Researcher: The target is Exosporium protein C from Bacillales, or possibly one domain of it: MARFTTGPIFNPAVAGVRNTQTLTVLIDNQNASQSSSVLIEGYFLNGTRTLYVQELVQLAPNQVVRRNYFAAFEGYEFVFNTSGPAADNIEISAWGKNAAGELVTAHRVVAEELVEDELLSL

The starting binder is a nanobody: DVQLVESGGGLVQPGGSLRLSCAASGRISDDYQMGWFRQAPGKEREFIGAIRLGSGYTYYALSEKGRFTISRDNSKNTLYLQMNSLRPEDTAVYYCAAERLSGDSDSPDFDYWGQGTLVTVSS

Co-folded model of the target and the binder:
């Protein structure tokens, strides 16, 4: 079991509009024969850290899964807990989208940017 | 296209309950997410929560745990918001919204909206 985080993502309103409206999580099981799962934990950040997403996602071999979550908060943080026999072959990225469905480049978090939380690996 | 019509709003006393409905028509399917929002006069629109139609996964942003519950009927054409223990600060226009989750990446999020239904909580 491994735990990865985007860390806190700042999403301020500019002229009353937040750049990221929806967060798209893309999960790719690159193992050709084994399944694994990812627990997605989403927090909104507004002076406090509040859990609002907790979804367990199953990934069959070679499966790619996409999950969209409302994210128009002042801040957010997403945490991914991988488990099962293909866990080392799961790649995850998170992508902000604006109201027009365009990607918000500043809020992209690709696999190399996800921080592994060693405290949970105990 | 998807069309959404909210109903079930009205006047309710504090502590009361109300069930809102959102009738969905057009091409709505398992690859959609539906959500509830509210907007009180002079305030920004608040996200209440959403349900993914394919899996039934539900998530909520309101801090009032357990007072509001999102559900749907098995046909996936009607979304419900059950509101319990209502307070005067819950007075708002309640909106149903939908977005398609699959297909091309250029779809806008929550791009289908109903006209809203007014909920008034007062003595």
């Amino acid at each position: 079991m491994a735990r990865f985080t985007t860390g806190p993502i700042f999403n301020p309103a500019v002229a009353g509009v937040r750049n990221t409206q929806t967060l798209t999580v893309l999960i790719d099981n690159q193992n050709a024969s084994q399944s694994s799962s990812v627990l997605i934990e989403g927090y909104f950040l507004n002076g406090t850290r509040t859990l609002y997403v907790q979804e367990l996602v199953q990934l069959a071999p070679n499966q790619v899964v996409r999950r969209n979550y409302f994210a128009a908060f002042e801040g957010y943080e997403f945490v991914f807990n991988t488990s099962g026999p293909a866990a080392d072959n799961i790649e995850i990225s998170a992508w902000g989208k604006n109201a027009a469905g365009e990607l918000v480049t500043a809020h992209r978090v690709v696999a190399e940017e996800l921080v592994e939380d060693e405290l949970l690996s105990l | 296209d998807v069309q959404l019509v909210e109903s079930g709003g009205g006047l309710v006393q504090p502590g009361g309950s109300l069930r809102l409905s959102c009738a969905a028509s057009g091409r709505i399917s398992d690859d959609y997410q539906m959500g509830w929002f509210r907007q009180a006069p002079g305030k920004e629109r608040e996200f209440i929560g959403a349900i993914r139609l394919g899996s039934g996964y539900t998530y909520y942003a309101l801090s009032e745990k357990g007072r509001f519950t999102i559900s749907r009927d098995n046909s996936k054409n009607t979304l419900y918001l059950q509101m319990n223990s209502l307070r005067p600060e819950d007075t708002a226009v309640y909106y149903c919204a939908a977005e398609r989750l699959s297909g091309d990446s250029d779809s806008p999020d929550f791009d289908y909206w109903g006209q809203g239904t007014l909920v008034t909580v007062s003595s």

How does it sit?

Modeller: The structures and binding outcomes are all computer predictions, not measurements. Numbering is sequential along each chain.

In the binder's CDR2 loop, Tyr57 lies against target Gln54 and Glu55 and hydrogen-bonds to the Gln54 backbone. Binder Tyr59 rests on target Tyr52, Val53 and Tyr69 and hydrogen-bonds to the Phe70 backbone. Binder Arg52 forms a salt bridge with target Glu55 and bonds to the Asn68 backbone, close to the like-charged Arg67.

Framework Phe37 and Phe47 meet target Phe70, and framework Ala61 meets target Phe73. From CDR3, Leu101, Gly103, Asp109 and Phe110 reach target Asn68, Arg66, Thr22 and Phe70, respectively.

Researcher: Assume Tyr57Arg is introduced into the binder. Is binding predicted to drop?

Modeller: Yes, it's predicted to drop sharply. The variant has no reliable placement on the target. Arginine could in principle pair with target Glu55, but apparently cannot replace a flat ring lying along that strand.

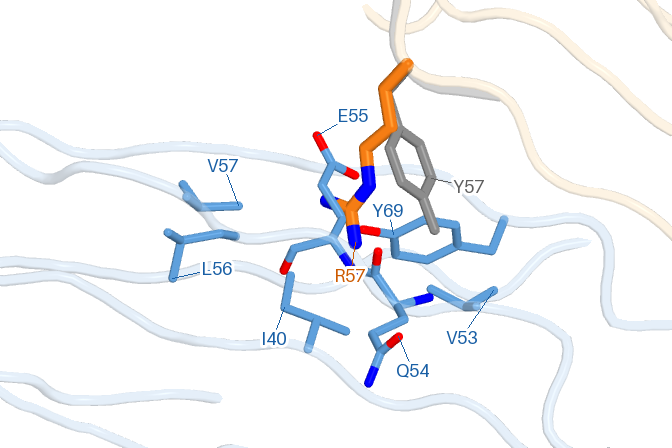
Tyr57Arg overlaid on the earlier pose near target Gln54 and Glu55, with the old side chain gray, the new one orange and target residues blue. In every panel, a dashed line is a polar contact in that particular model; the text goes by what most predictions agree on, which may be fewer bonds.

Researcher: Would Ser107Arg, in CDR3, be a gain or a loss for binding?

Modeller: A predicted gain, and this variant becomes the current lead. Serine grazes target Lys97 and Gly101, while arginine only brushes Gly101. Binder Asp109, however, gains a salt bridge with target Lys97, so the benefit may come indirectly, through how the loop settles.

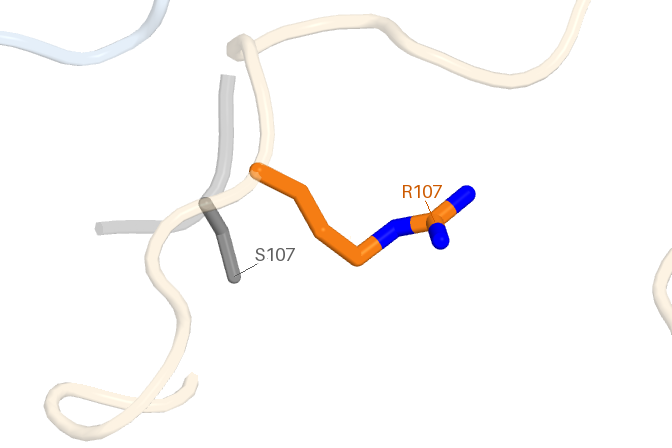
Ser107Arg, with no target residue close enough to be drawn.

Researcher: Does adding Tyr59Leu represent an improvement in binding?

Modeller: No, a large predicted regression, with no dependable pose. Leucine is hydrophobic, but it lacks both the ring that fits against target Tyr52, Val53 and Tyr69 and a hydroxyl to offer the Phe70 backbone. Either loss could matter.

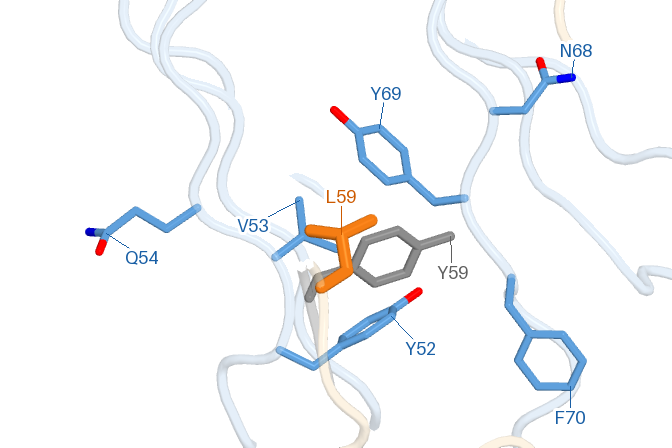
Tyr59Leu overlaid on the earlier pose, beside target Tyr52, Val53, Tyr69 and Phe70.

Researcher: Is binding diminished in the Tyr57Asp variant?

Modeller: Yes, predicted binding is greatly diminished, and the binder's position becomes uncertain. Aspartate is probably too short to cover target Gln54 and Glu55 as tyrosine does, and its charge may repel Glu55.

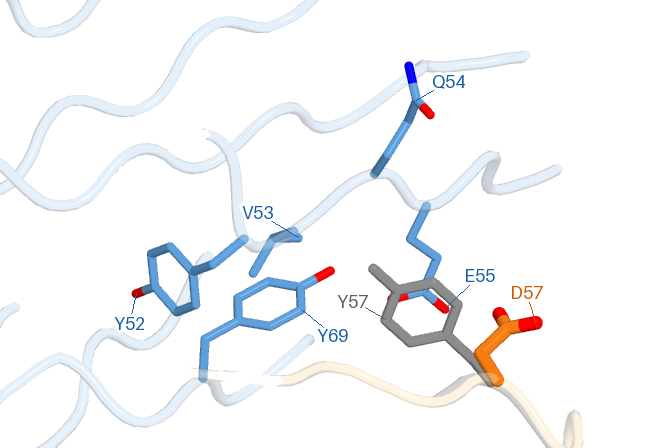
Tyr57Asp overlaid on the earlier pose, near target Gln54 and Glu55.

Researcher: True or false: the variant with Tyr57Ala and Asp104Glu binds less tightly than the current lead.

Modeller: True, it's predicted to bind far less tightly, with no trustworthy pose. Binder Asp104, in CDR3, has no steady target contact to lose, whereas alanine strips away the ring at 57. That makes Tyr57Ala the likelier cause, though the pair doesn't isolate it.

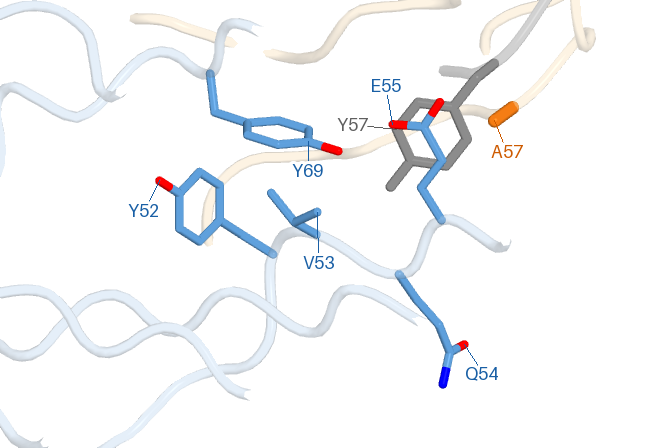
Tyr57Ala, with target Val53, Gln54 and Glu55.

Researcher: Assume Arg52Asn and Tyr57Ile go in together. Is binding predicted to drop?

Modeller: Yes, it's predicted to drop steeply, and no clear arrangement emerges. Neutral asparagine cannot keep the salt bridge to target Glu55, and isoleucine's side chain cannot hydrogen-bond to the Gln54 backbone. Both changes could loosen the same strand's hold on CDR2.

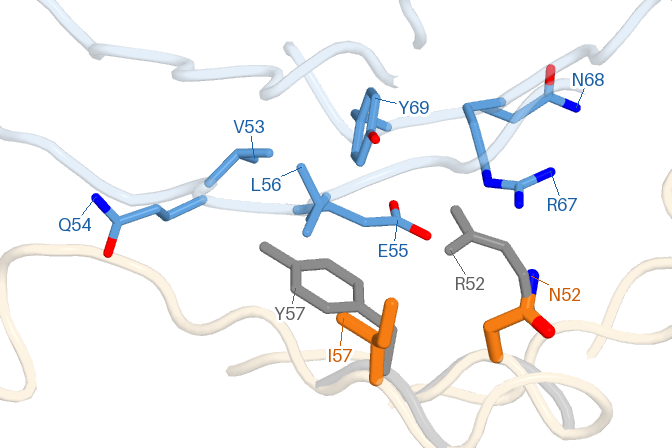
Arg52Asn and Tyr57Ile overlaid on the earlier pose, near target Gln54, Glu55, Arg67 and Asn68.

Researcher: Would Tyr57Ile alone be a gain or a loss?

Modeller: A large predicted loss, again without a reliable pose. This change is damaging even with binder Arg52 intact, which suggests that position 57 needs more than hydrophobic bulk.

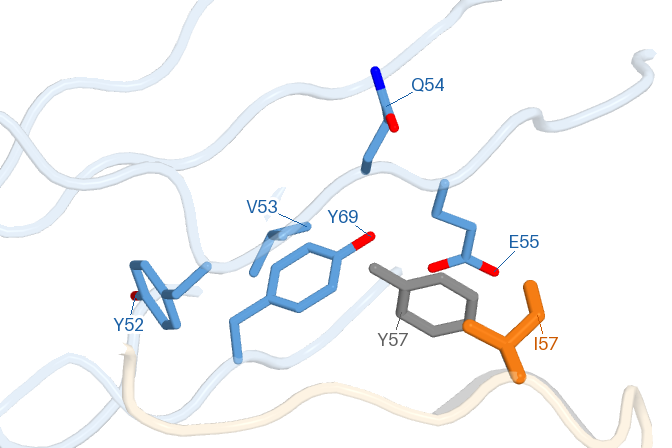
Tyr57Ile overlaid on the earlier pose, beside target Val53, Gln54 and Glu55.

Researcher: Does Tyr57Ile with Gly103Arg improve on the current lead?

Modeller: No, it's a severe regression in modelled binding. In the current lead, binder Gly103 just skims target Arg66, so arginine might bring like charges together. But the new contacts can't be read, and Tyr57Ile alone already produces a large loss.

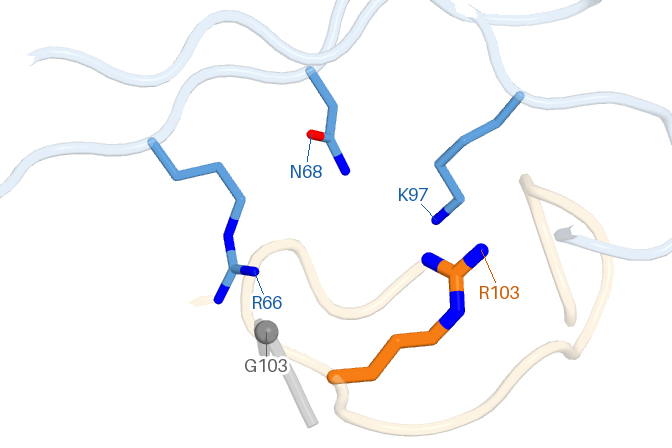
Gly103Arg overlaid on the earlier pose, near target Arg66, Asn68 and Lys97.

Researcher: Is binding diminished in the Tyr57Val variant?

Modeller: Yes, computed binding is much diminished, with no settled placement. Valine is branched like isoleucine and shorter still, so it probably supplies neither tyrosine's broad face nor its reach toward the target Gln54 backbone.

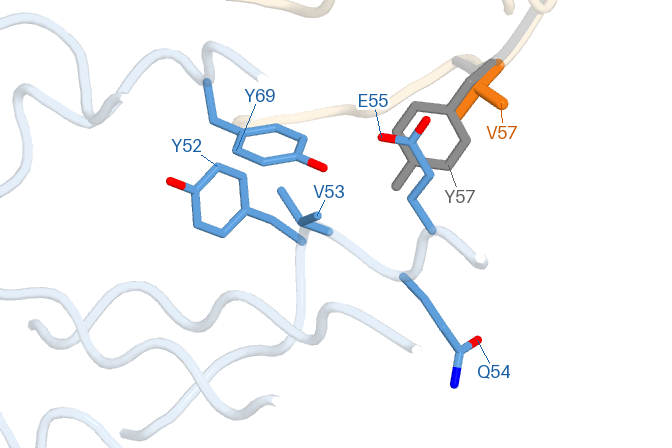
Tyr57Val overlaid on the earlier pose, next to target Gln54 and Glu55.

Researcher: True or false: the variant with Pro108Gly and Asp109Phe, both in CDR3, binds less tightly than the current lead.

Modeller: False; it's predicted to bind more tightly, and both changes join Ser107Arg in the current lead. Proline rests against target Ala99 and Ala100, whereas glycine uses its backbone to hydrogen-bond with target Thr22. Phenylalanine gives up aspartate's contacts with Thr22 and its salt bridge to Lys97, settling against target Gln21 and Ala99. Binder Asp106 also gains a hydrogen bond to target Asn68.

A more flexible backbone may let the ring find that surface, but neither change can be credited separately.

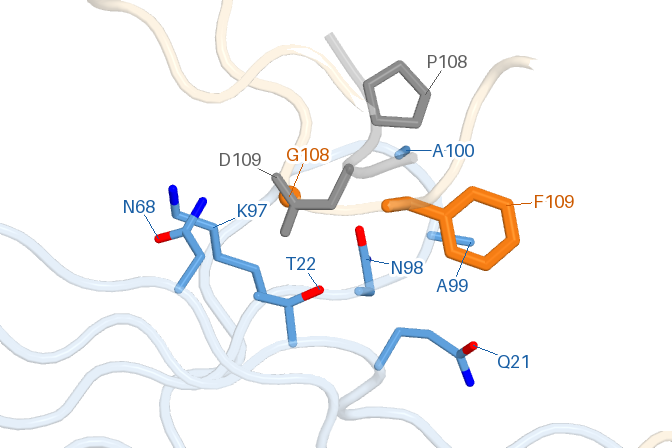
Pro108Gly and Asp109Phe, with target Gln21, Thr22, Lys97, Ala99 and Ala100.

Researcher: Assume Tyr57Thr and Gly103Arg are added. Is binding predicted to drop?

Modeller: Yes, it's predicted to drop heavily, leaving the pose undetermined. Threonine has a hydroxyl, but probably holds it too close to the binder's backbone to mimic tyrosine at target Gln54. Any effect of the new arginine near target Arg66 can't be separated out.

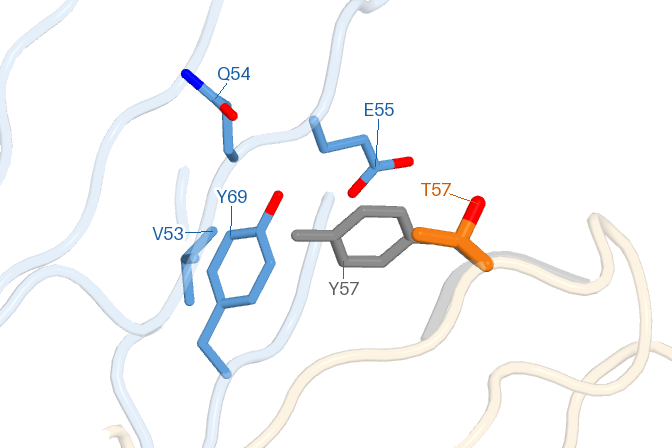
Tyr57Thr overlaid on the earlier pose, near target Gln54, Glu55 and Tyr69.

Researcher: Would Tyr59Leu with Gly103Tyr be a gain or a loss?

Modeller: A large predicted loss, with no convincing fit. Tyr59Leu is harmful by itself in the earlier background, so losing the ring against target Tyr52 and Tyr69 may be explanation enough. A tyrosine at 103, where glycine grazes target Arg66, doesn't rescue it.

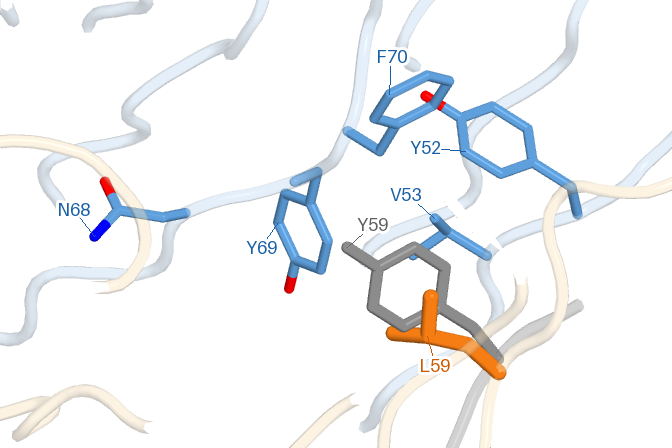
Tyr59Leu, with target Tyr52, Val53, Tyr69 and Phe70.

Researcher: Does Tyr57Arg represent an improvement with the current lead's CDR3?

Modeller: No, a large predicted regression, and the binder again can't be placed reliably. The altered CDR3 apparently doesn't compensate for losing tyrosine's contacts with target Gln54 and Glu55.

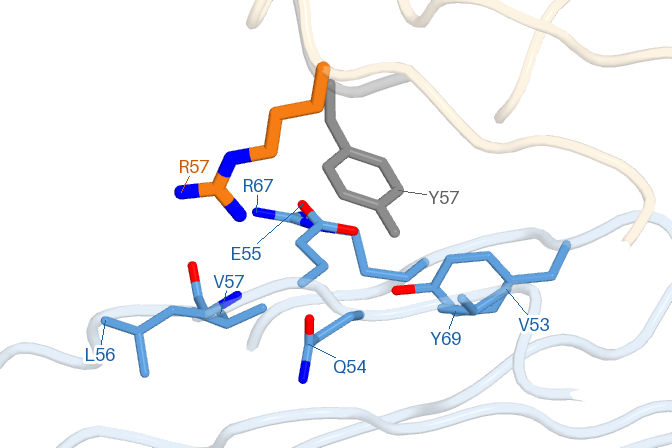
Tyr57Arg overlaid on the earlier pose, beside target Gln54, Glu55 and Arg67.

Researcher: Is binding diminished in the Tyr59Trp variant?

Modeller: Yes, expected binding is greatly diminished, with no firm pose. Tryptophan is aromatic, but its larger ring system may not fit among target Tyr52, Val53 and Tyr69. Like leucine, it also has no hydroxyl for the Phe70 backbone.

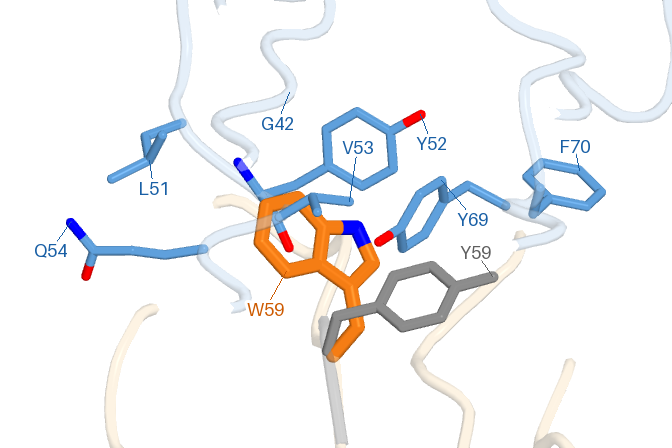
Tyr59Trp overlaid on the earlier pose, among target Tyr52, Val53, Tyr69 and Phe70.

Researcher: True or false: the variant with Arg52Lys and Phe109Val binds less tightly than the current lead.

Modeller: True, it's predicted to bind less tightly. Lysine keeps the salt bridge to target Glu55, stays near Arg67 and adds a hydrogen bond to the Asn68 backbone. Valine still touches target Ala99 but loses Gln21. Elsewhere, binder Glu99 gains a hydrogen bond to target Asn68, binder Arg107 bonds to the target Ala99 backbone, and binder Phe110 meets target Phe70.

Given those additions, the contacts don't readily explain the decline. Reduced packing at 109 is plausible, but either change could be responsible.

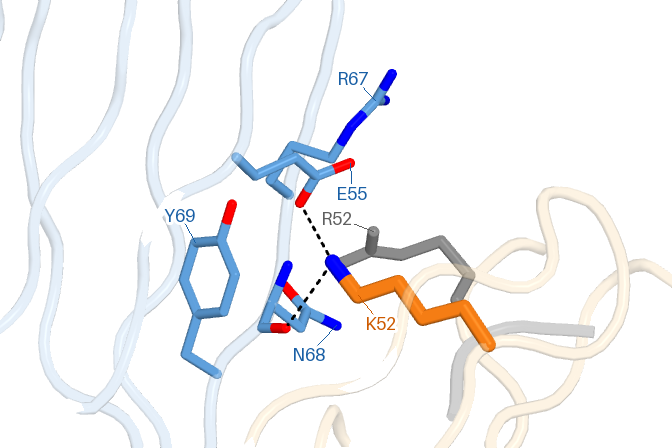
Arg52Lys, with target Glu55, Arg67, Asn68 and Tyr69.

Researcher: Assume Tyr57Ala and Tyr59Phe are introduced. Is binding predicted to drop?

Modeller: Yes, it's predicted to drop a long way, with no dependable placement. Phenylalanine keeps the ring at 59 but has no hydroxyl for the target Phe70 backbone. Since alanine also removes the ring beside target Gln54 and Glu55, the cost of that hydroxyl alone remains unknown.

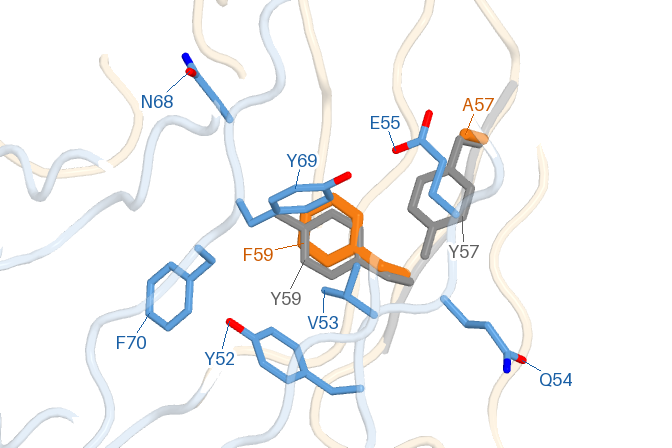
Tyr57Ala and Tyr59Phe overlaid on the earlier pose, near target Gln54, Glu55, Tyr69 and Phe70.

Researcher: Which design ranks highest overall?

Modeller: The one carrying Ser107Arg, Pro108Gly and Asp109Phe. It's predicted to bind far better than the start, with moderate confidence in its modelled interface.

Its sequence is: DVQLVESGGGLVQPGGSLRLSCAASGRISDDYQMGWFRQAPGKEREFIGAIRLGSGYTYYALSEKGRFTISRDNSKNTLYLQMNSLRPEDTAVYYCAAERLSGDSDRGFFDYWGQGTLVTVSS

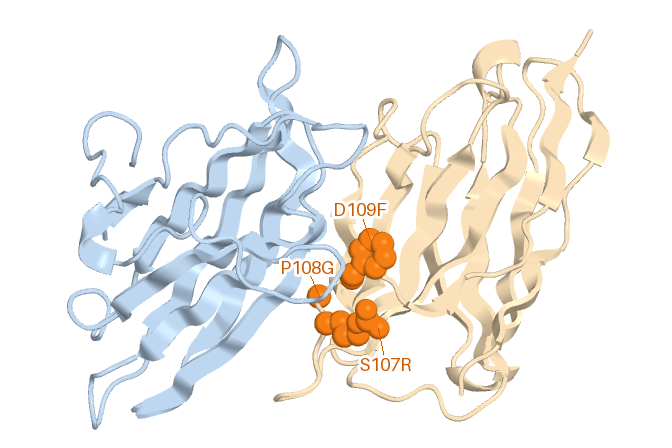
The whole final complex, with the target pale blue, the binder pale orange and side chains that differ from the start as orange spheres.

Researcher: What does this target want from a binder?

Modeller: The predictions favor tyrosines at binder positions 57 and 59, each combining ring packing with a hydrogen bond to the backbone of a target strand. Around them, binder Arg52 pairs with target Glu55, framework Phe37 and Phe47 cover target Phe70, and framework Ala61 meets target Phe44 and Phe73, though no variant isolates these contributions.

In CDR3, they favor arginine at 107, whose backbone bonds to that of target Gly101, and a flexible glycine at 108 together with an aromatic 109 against target Gln21 and Ala99. In that arrangement, the binder's acidic Asp106 engages target Asn68 and Lys97.

They argue against charged, small or branched side chains at 57, against leucine or tryptophan at 59, and against combining lysine at 52 with valine at 109.